Shaping a minibinder for a Nitrosomonas response regulator

A tyrosine stands out on one helix of the target, a Nitrosomonas protein containing a response regulator receiver domain. It borders a largely hydrophobic patch, which the starting 94-residue minibinder covers with its helices. The structures here are predictions, and every effect on binding comes from a calculated interface score rather than an experiment.

Target sequence: MTARIAHVDDDSDIREAVEQILRKNGYEVQSYVSMQDFIDSLQNDANRPDLAILDVMVESMDAGLTAYAQIHKRYPQIQTIFLTSLGDMIRPYFEDGSHEWVCIMEKPVEPVSLLATINDRLKRREK

Starting binder: SREVEALDFLIMFAGELPGVRKRLMEHYGMTEEELDKLVKLAFIIFKYGTSPEYQKKVENLINELNSGKISKREFINRLLKIFEEEVKKLKALQ

Predicted complex (target, then binder):
Amino acid sequence: MTARIAHVDDDSDIREAVEQILRKNGYEVQSYVSMQDFIDSLQNDANRPDLAILDVMVESMDAGLTAYAQIHKRYPQIQTIFLTSLGDMIRPYFEDGSHEWVCIMEKPVEPVSLLATINDRLKRREK
Amino acid sequence: SREVEALDFLIMFAGELPGVRKRLMEHYGMTEEELDKLVKLAFIIFKYGTSPEYQKKVENLINELNSGKISKREFINRLLKIFEEEVKKLKALQ
Repeated sequence: MTARIAHVDDDSDIREAVEQILRKNGYEVQSYVSMQDFIDSLQNDANRPDLAILDVMVESMDAGLTAYAQIHKRYPQIQTIFLTSLGDMIRPYFEDGSHEWVCIMEKPVEPVSLLATINDRLKRREK
Repeated sequence: SREVEALDFLIMFAGELPGVRKRLMEHYGMTEEELDKLVKLAFIIFKYGTSPEYQKKVENLINELNSGKISKREFINRLLKIFEEEVKKLKALQ
């Protein structure tokens, strides 16, 4: 089964670049301009991802965090990577590796690191 | 500021992530009841977006803690009051 990845970012160039990288590496990817567009897409089972990459939440933290909490409550199996500029301040609270569905990556993110993290998070889901 | 954003981020996730919850409680010396109150109030505040007044109050409070002007206990007591006051303001605007 091909893993399905959602990517939320408000920058069209970044969305396009991430889509190309992920598709070249064998993933199905759907990108969204906003968390609201992502939430709306989940009404269709075909759009439900195995993993979500969330960049928009750092730039619009208040509404994005609230929306994410609502999504996680309904779809707890979706693995999540948060891309954030706050990594140095929040990572110590996440670094024991104890969180089964969420991890933090500090921006800017190199494609090789992103792909390795995606693969690692998807393997955790299979357990 | 980045410090206010980081604190908001951690409080929001403390409701769902036991590791974040435990470390936040340990770092600031807050009780589980105090953190639960902060989480509940944060969901109300963040739904409407934070005001510049809220951001300034929290930033000033963080600066006082980091400079040693106030204890962690006083920081938590004042933070709870800031959150409670912000919720009260938001409800009055409805």

Substitutions are always in the binder, and each variant is compared with the baseline, the best design so far.

What happens with F43K, which replaces a ring resting on target Ala69? The variant ranks higher and becomes the baseline. Lys43 only grazes target Asp62, while binder Phe9 gains target Val56 and binder Asp8 no longer sits near the like-charged Asp62. These indirect changes may matter more than the lysine's own contact.

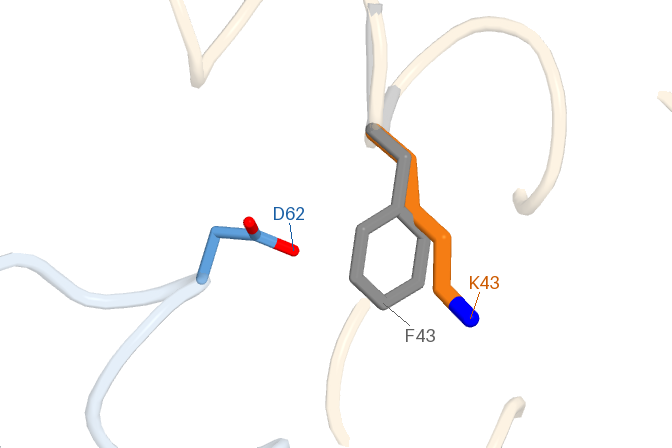
F43K near target Asp62, with the old side chain gray, the new one orange and target residues blue. Throughout, dashed lines are the polar contacts of just the one model drawn; some don't hold up in repeat predictions, and the text doesn't count them.

How do R2K and M12F fare, when Arg2 bonds to target Asp88 and the Ser85 backbone, and Met12 touches target Met61, Asp62 and Leu65? The calculation favors the pair, and both are kept. Lys2 lies against target Leu86 and Met89, and Phe12 covers target Leu65, Tyr68 and Ala69. The ring plausibly suits that nonpolar surface, though neither substitution is tested alone.

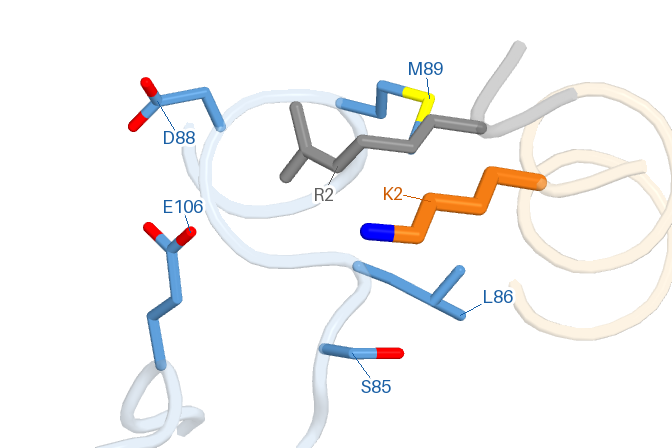
R2K with target Ser85, Leu86, Asp88, Met89 and Glu106.

What does L17D do to a loop residue nestled against target Phe94 and Val102? Predicted binding is reduced. Asp17 hydrogen-bonds to target His99 but gives up both hydrophobic contacts, probably a poor exchange.

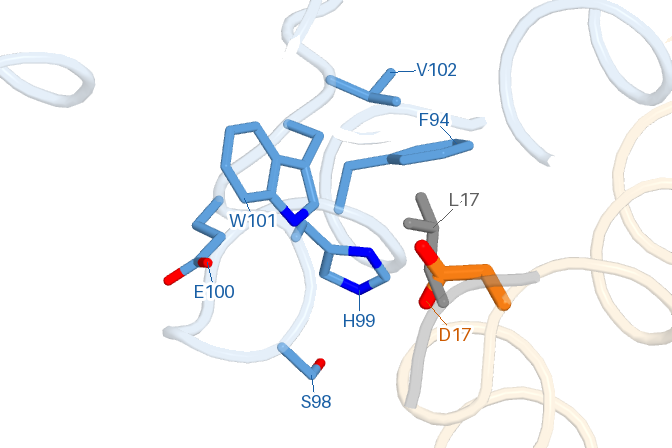
L17D with target Phe94 and the stretch from Ser98 to Val102.

And L17H, at the same leucine? This variant is superior by the score and is carried forward. His17 keeps target Phe94, adds Trp101 and hydrogen-bonds to Glu100. Polarity seems acceptable here if the side chain still packs.

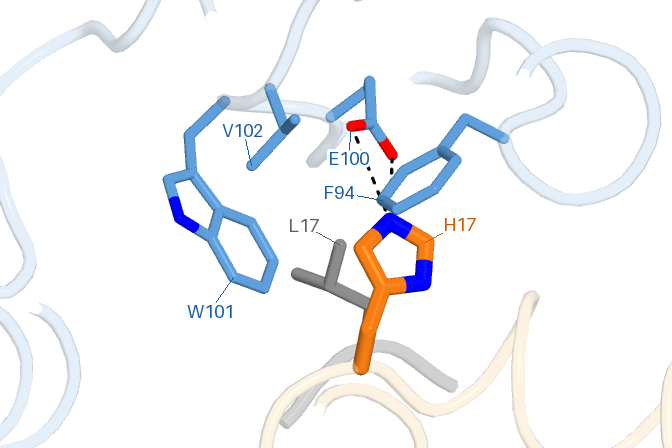
L17H with target Phe94, Glu100, Trp101 and Val102.

What follows from F9Y, L10N, F46H and K47Y together? Phe9 fills a pocket including target Leu65, Ile90 and Phe94, and Leu10 touches target Ile90 and Tyr93. Phe46 meets target Met61, Asp62 and Leu65, while Lys47 skims Thr66. The variant ranks far lower, and its placement on the target is unreliable. Making several hydrophobic contacts polar at once is a likely cause.

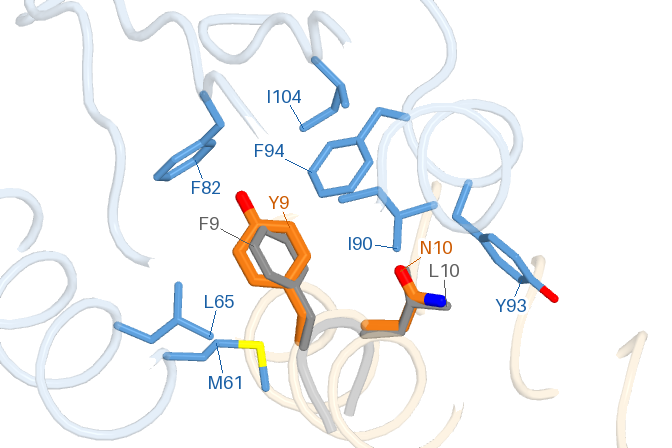
F9Y and L10N laid onto the earlier pose, with target residues including Leu65, Ile90, Tyr93 and Phe94.

How about F12S, F13L, H17S and T50R? Phe12 lies along the target's Leu65 helix, Phe13 and His17 share target Phe94, and Thr50's backbone bonds to target Asp62. The calculation strongly disfavors the set. The binder shifts, and none of the new residues holds a lasting contact, perhaps because so much ring surface is gone.

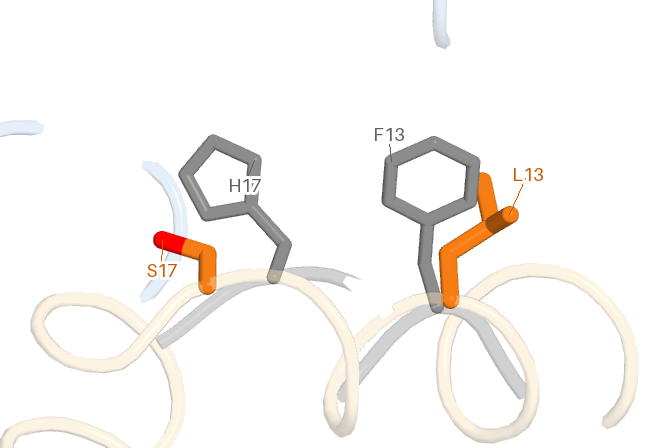
F13L and H17S, with the old binder laid onto the new pose and no target residue near enough to draw.

What comes of H17L, F46M, T50K and K89R? His17 bonds to target Glu100, Phe46 and Thr50 both meet target Asp62, and binder Lys89 has no regular partner. Predicted binding improves, and all four enter the baseline. Leu17 regains target Val102, Met46 touches Asp62 and Leu65, and Lys50 forms a salt bridge with Asp62, while Arg89 stays off the interface. Binder Phe9 also gains target Val56, Thr84 and Ile104. The charge pair and fuller pocket may both help.

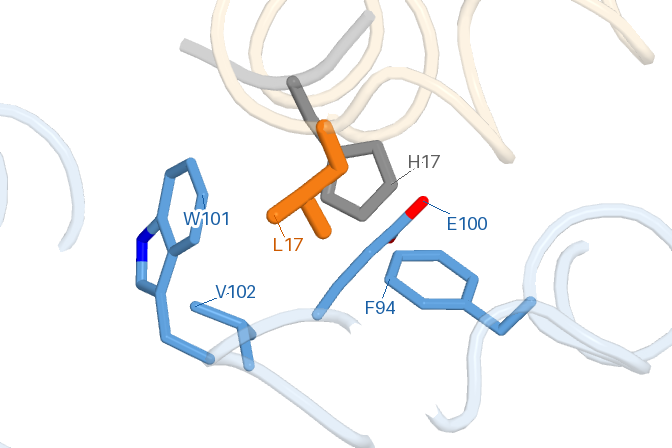
H17L with target Phe94, Glu100, Trp101 and Val102.

Where do F12M, V39T and M46F lead? Phe12 covers target Leu65, Tyr68 and Ala69, Val39 has no steady partner, and Met46 touches target Asp62 and Leu65. The variant is far inferior by the score. Met12 only brushes target Thr66, and Phe46 hardly reaches Asp62, so lost coverage of that helix is a plausible reason.

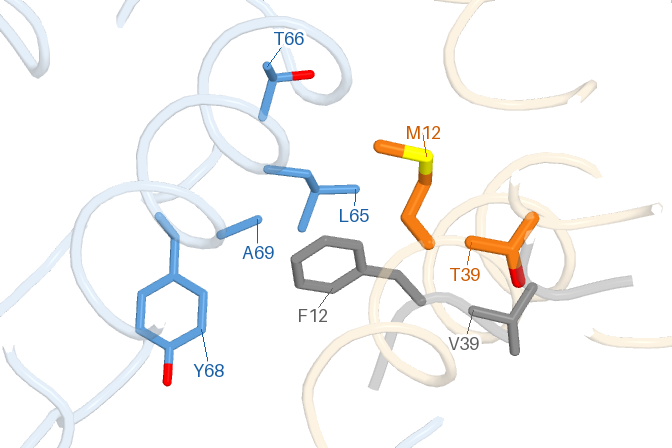
F12M and V39T with target Leu65, Thr66, Tyr68 and Ala69.

What if M46F, again beside target Asp62 and Leu65, accompanies H27K, which replaces a ring against target Tyr93? The pair ranks much lower. Lys27 scarcely meets the tyrosine and Phe46 loses Leu65, which suggests looser packing at both edges of the site.

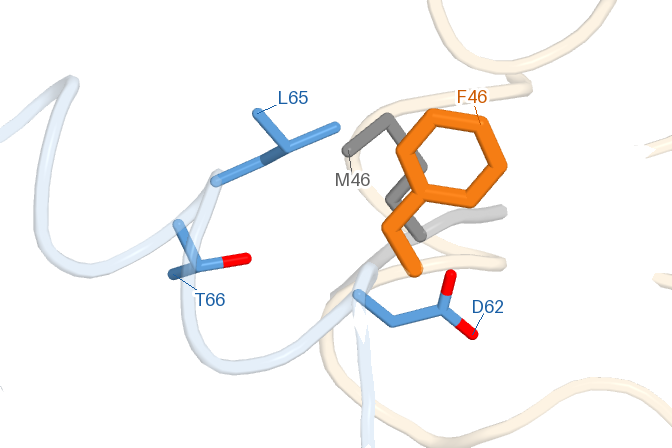
M46F with target Asp62, Leu65 and Thr66.

How does the binder respond to F9Y and K50Y, altering the pocket ring and the salt bridge to target Asp62? Predicted binding drops sharply. Tyr9 loses target Thr84, Phe94 and Ile104, and Tyr50 leans on Met61 with no charge to offer. Either change could be responsible.

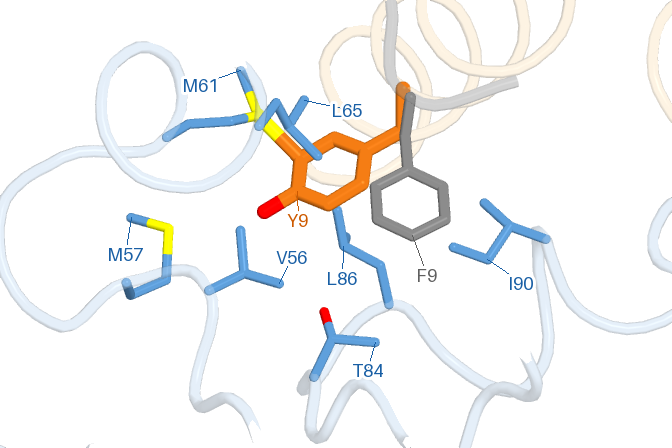
F9Y with target residues including Val56, Met61, Leu65, Thr84 and Ile90.

What about restoring three starting residues through K2R, M46F and K50T? Lys2 touches target Met89, Met46 touches Asp62 and Leu65, and Lys50 pairs with Asp62. The calculation disfavors this by a wide margin. Arg2 bonds to the target's Ser85 backbone, but Phe46 misses Leu65 and Thr50 offers Asp62 only a backbone hydrogen bond. The losses around Asp62 may outweigh the gain.

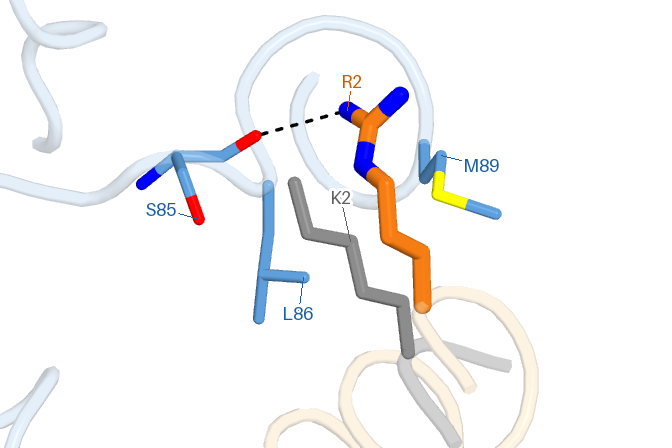
K2R with target Ser85, Leu86 and Met89.

What does F9W alone do, where Phe9 spans the target pocket from Met61 to Phe94 and Ile104? The variant ranks lower. Trp9 picks up target Phe82 but loses Phe94 and Ile104, and binder Phe13 slips off target Val102. The larger ring seems to fit less well.

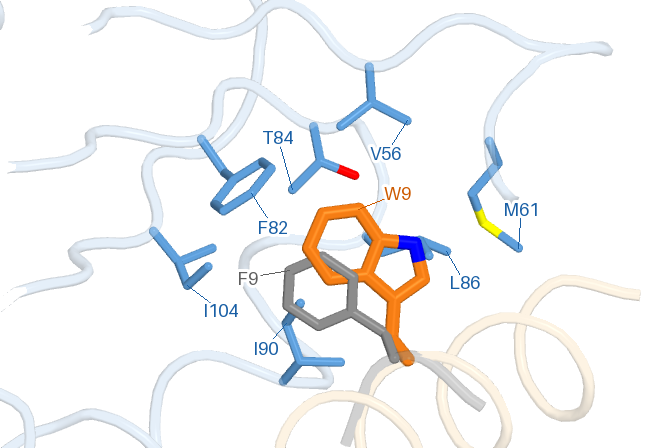
F9W with target Val56, Met61, Phe82, Thr84, Leu86, Ile90 and Ile104.

How do L10Y, F12L and R23L turn out? Leu10 and Arg23 both lie against target Tyr93, the arginine also bonding to its backbone, and Phe12 covers target Leu65, Tyr68 and Ala69. By the score, the variant is greatly inferior. No dependable binding geometry emerges, so contacts cannot apportion the loss.

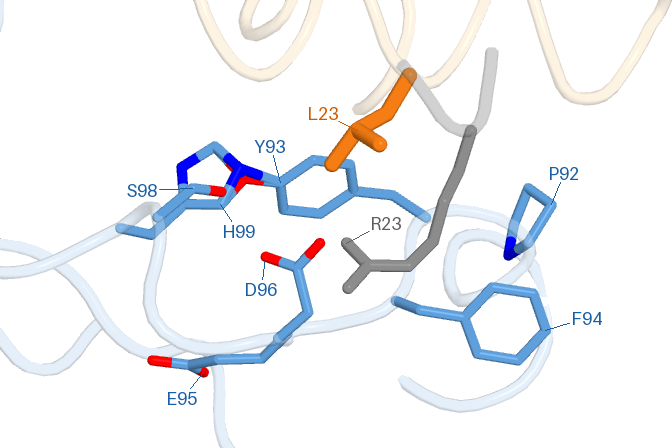
R23L with target residues including Pro92, Tyr93, Phe94 and Asp96.

What does K43F change, given that Lys43 now has no consistent target partner? Predicted binding is essentially unchanged, and the lysine stays. Phe43 meets target Thr66 and Ala69, while binder Phe9 loses target Val56. These may offset each other, and the earlier preference for lysine apparently depends on context.

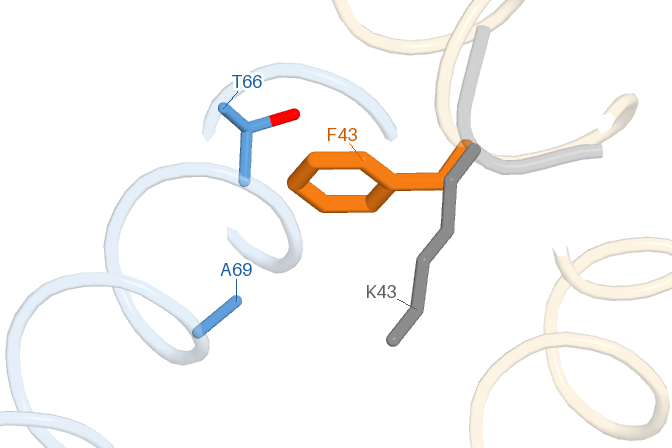
K43F with target Thr66 and Ala69.

What happens when F9W, at the pocket ring, joins G19R, at a glycine whose backbone bonds to target Glu100? The pair ranks far lower. Trp9 again misses target Phe94, while Arg19 keeps the backbone bond and lies against Glu100. The drop exceeds that of F9W alone, suggesting an added cost from the arginine that its contacts do not explain.

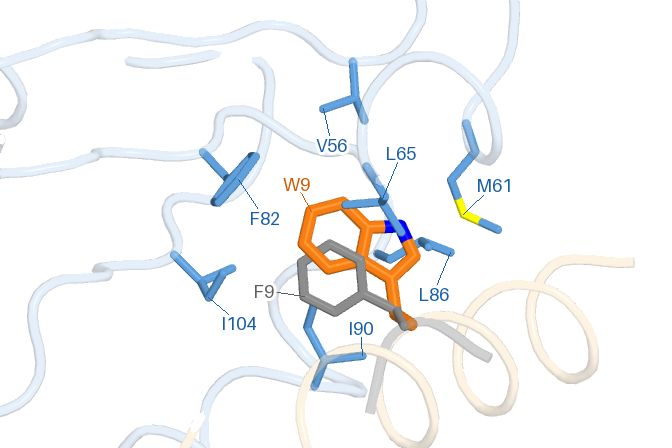
F9W with target Val56, Met61, Leu65, Phe82, Leu86, Ile90 and Ile104.

And M46F by itself, where the methionine touches target Asp62 and Leu65? The calculation disfavors it. Phe46 keeps both partners, but binder Phe9 loses target Thr84. A flexible side chain may let the neighboring pocket settle better than a rigid ring does.

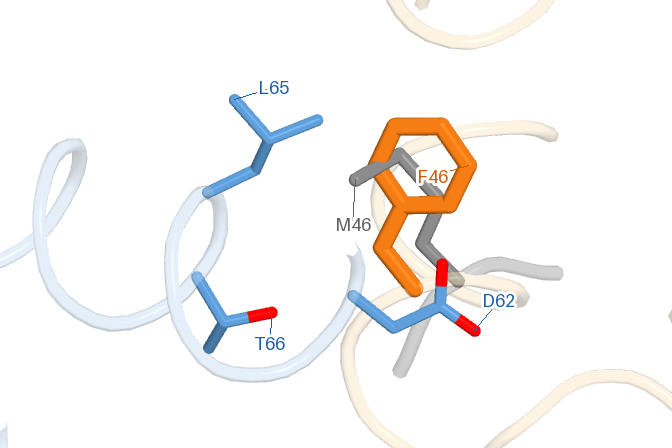
M46F with target Asp62, Leu65 and Thr66.

What is the effect of V39I, at a valine with no sustained target contact? The variant ranks about level, and the baseline stands. Ile39 likewise stays clear of the target, presumably leaving the extra carbon little to do.

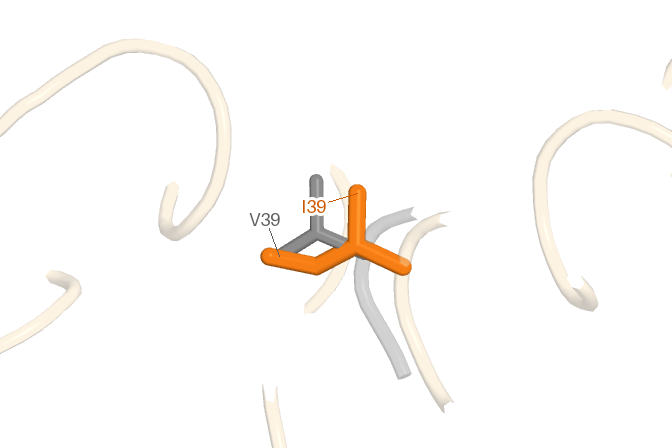
V39I, with no target residue near enough to draw.

How do D8F, K43F and Y54L combine, when Asp8 just grazes target Met61 and neither Lys43 nor Tyr54 holds a contact? Predicted binding is improved, and all three are kept. Phe43 rests on target Thr66 and Ala69, Phe8 still only grazes Met61, and Leu54 stays away. Since K43F alone is neutral, the gain probably involves the other substitutions. Removing a negative charge from the vicinity of target Asp62 could help, though the contacts leave this open.

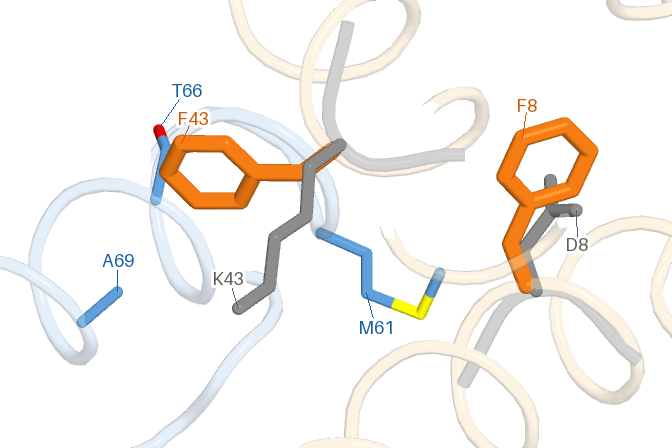
K43F and D8F with target Met61, Thr66 and Ala69.

What does F9Y do on its own, with Phe9 surrounded by target Met61, Leu65, Thr84, Leu86, Ile90, Phe94 and Ile104? It is far inferior by the score. Tyr9 keeps all these neighbors except Thr84, so the likely cost is burying a hydroxyl among nonpolar side chains.

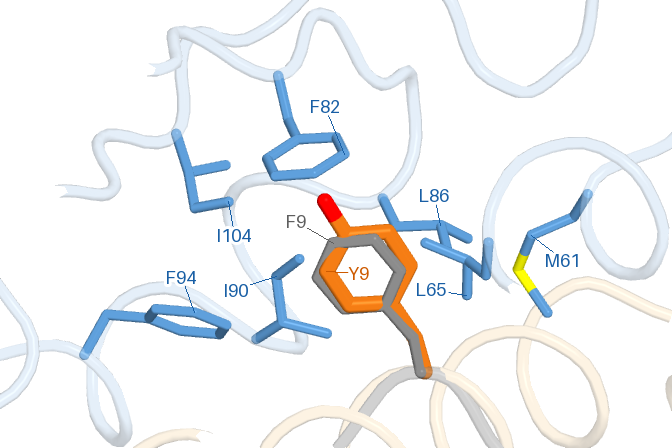
F9Y with target Met61, Leu65, Phe82, Leu86, Ile90, Phe94 and Ile104.

The best design is therefore the baseline made with D8F, K43F and Y54L. It ranks far higher than the start, with a confidently predicted interface, and differs from it by R2K, D8F, M12F, F46M, T50K, Y54L and K89R.

Final binder: SKEVEALFFLIFFAGELPGVRKRLMEHYGMTEEELDKLVKLAFIIMKYGKSPELQKKVENLINELNSGKISKREFINRLLKIFEEEVKRLKALQ

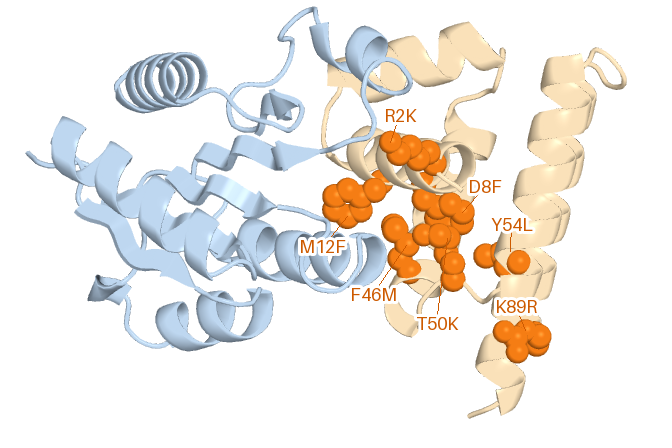
The final complex, with the target pale blue, the binder pale orange and side chains that differ from the start as orange spheres.

For this target, the predictions favor a hydrophobic center built on phenylalanine at binder position 9, where both tyrosine and tryptophan rank lower. Binder Phe12 and Phe13 extend that center over target Leu65, Ala69, Phe82 and Val102, and binder Leu10, Val20, Arg23, Leu24 and His27 surround target Tyr93. Support for these flanking residues comes only from their contacts and from grouped substitutions. Position 17 does well with leucine or histidine against target Phe94 and Trp101.

Beside target Asp62, the calculation prefers methionine to phenylalanine at position 46, and the leading designs supply a lysine at position 50, though its salt bridge is never tested alone. Position 43 accepts either lysine or phenylalanine. The predictions argue against a hydroxyl or extra bulk in the central pocket, aspartate at position 17, and stripping several interface rings at once.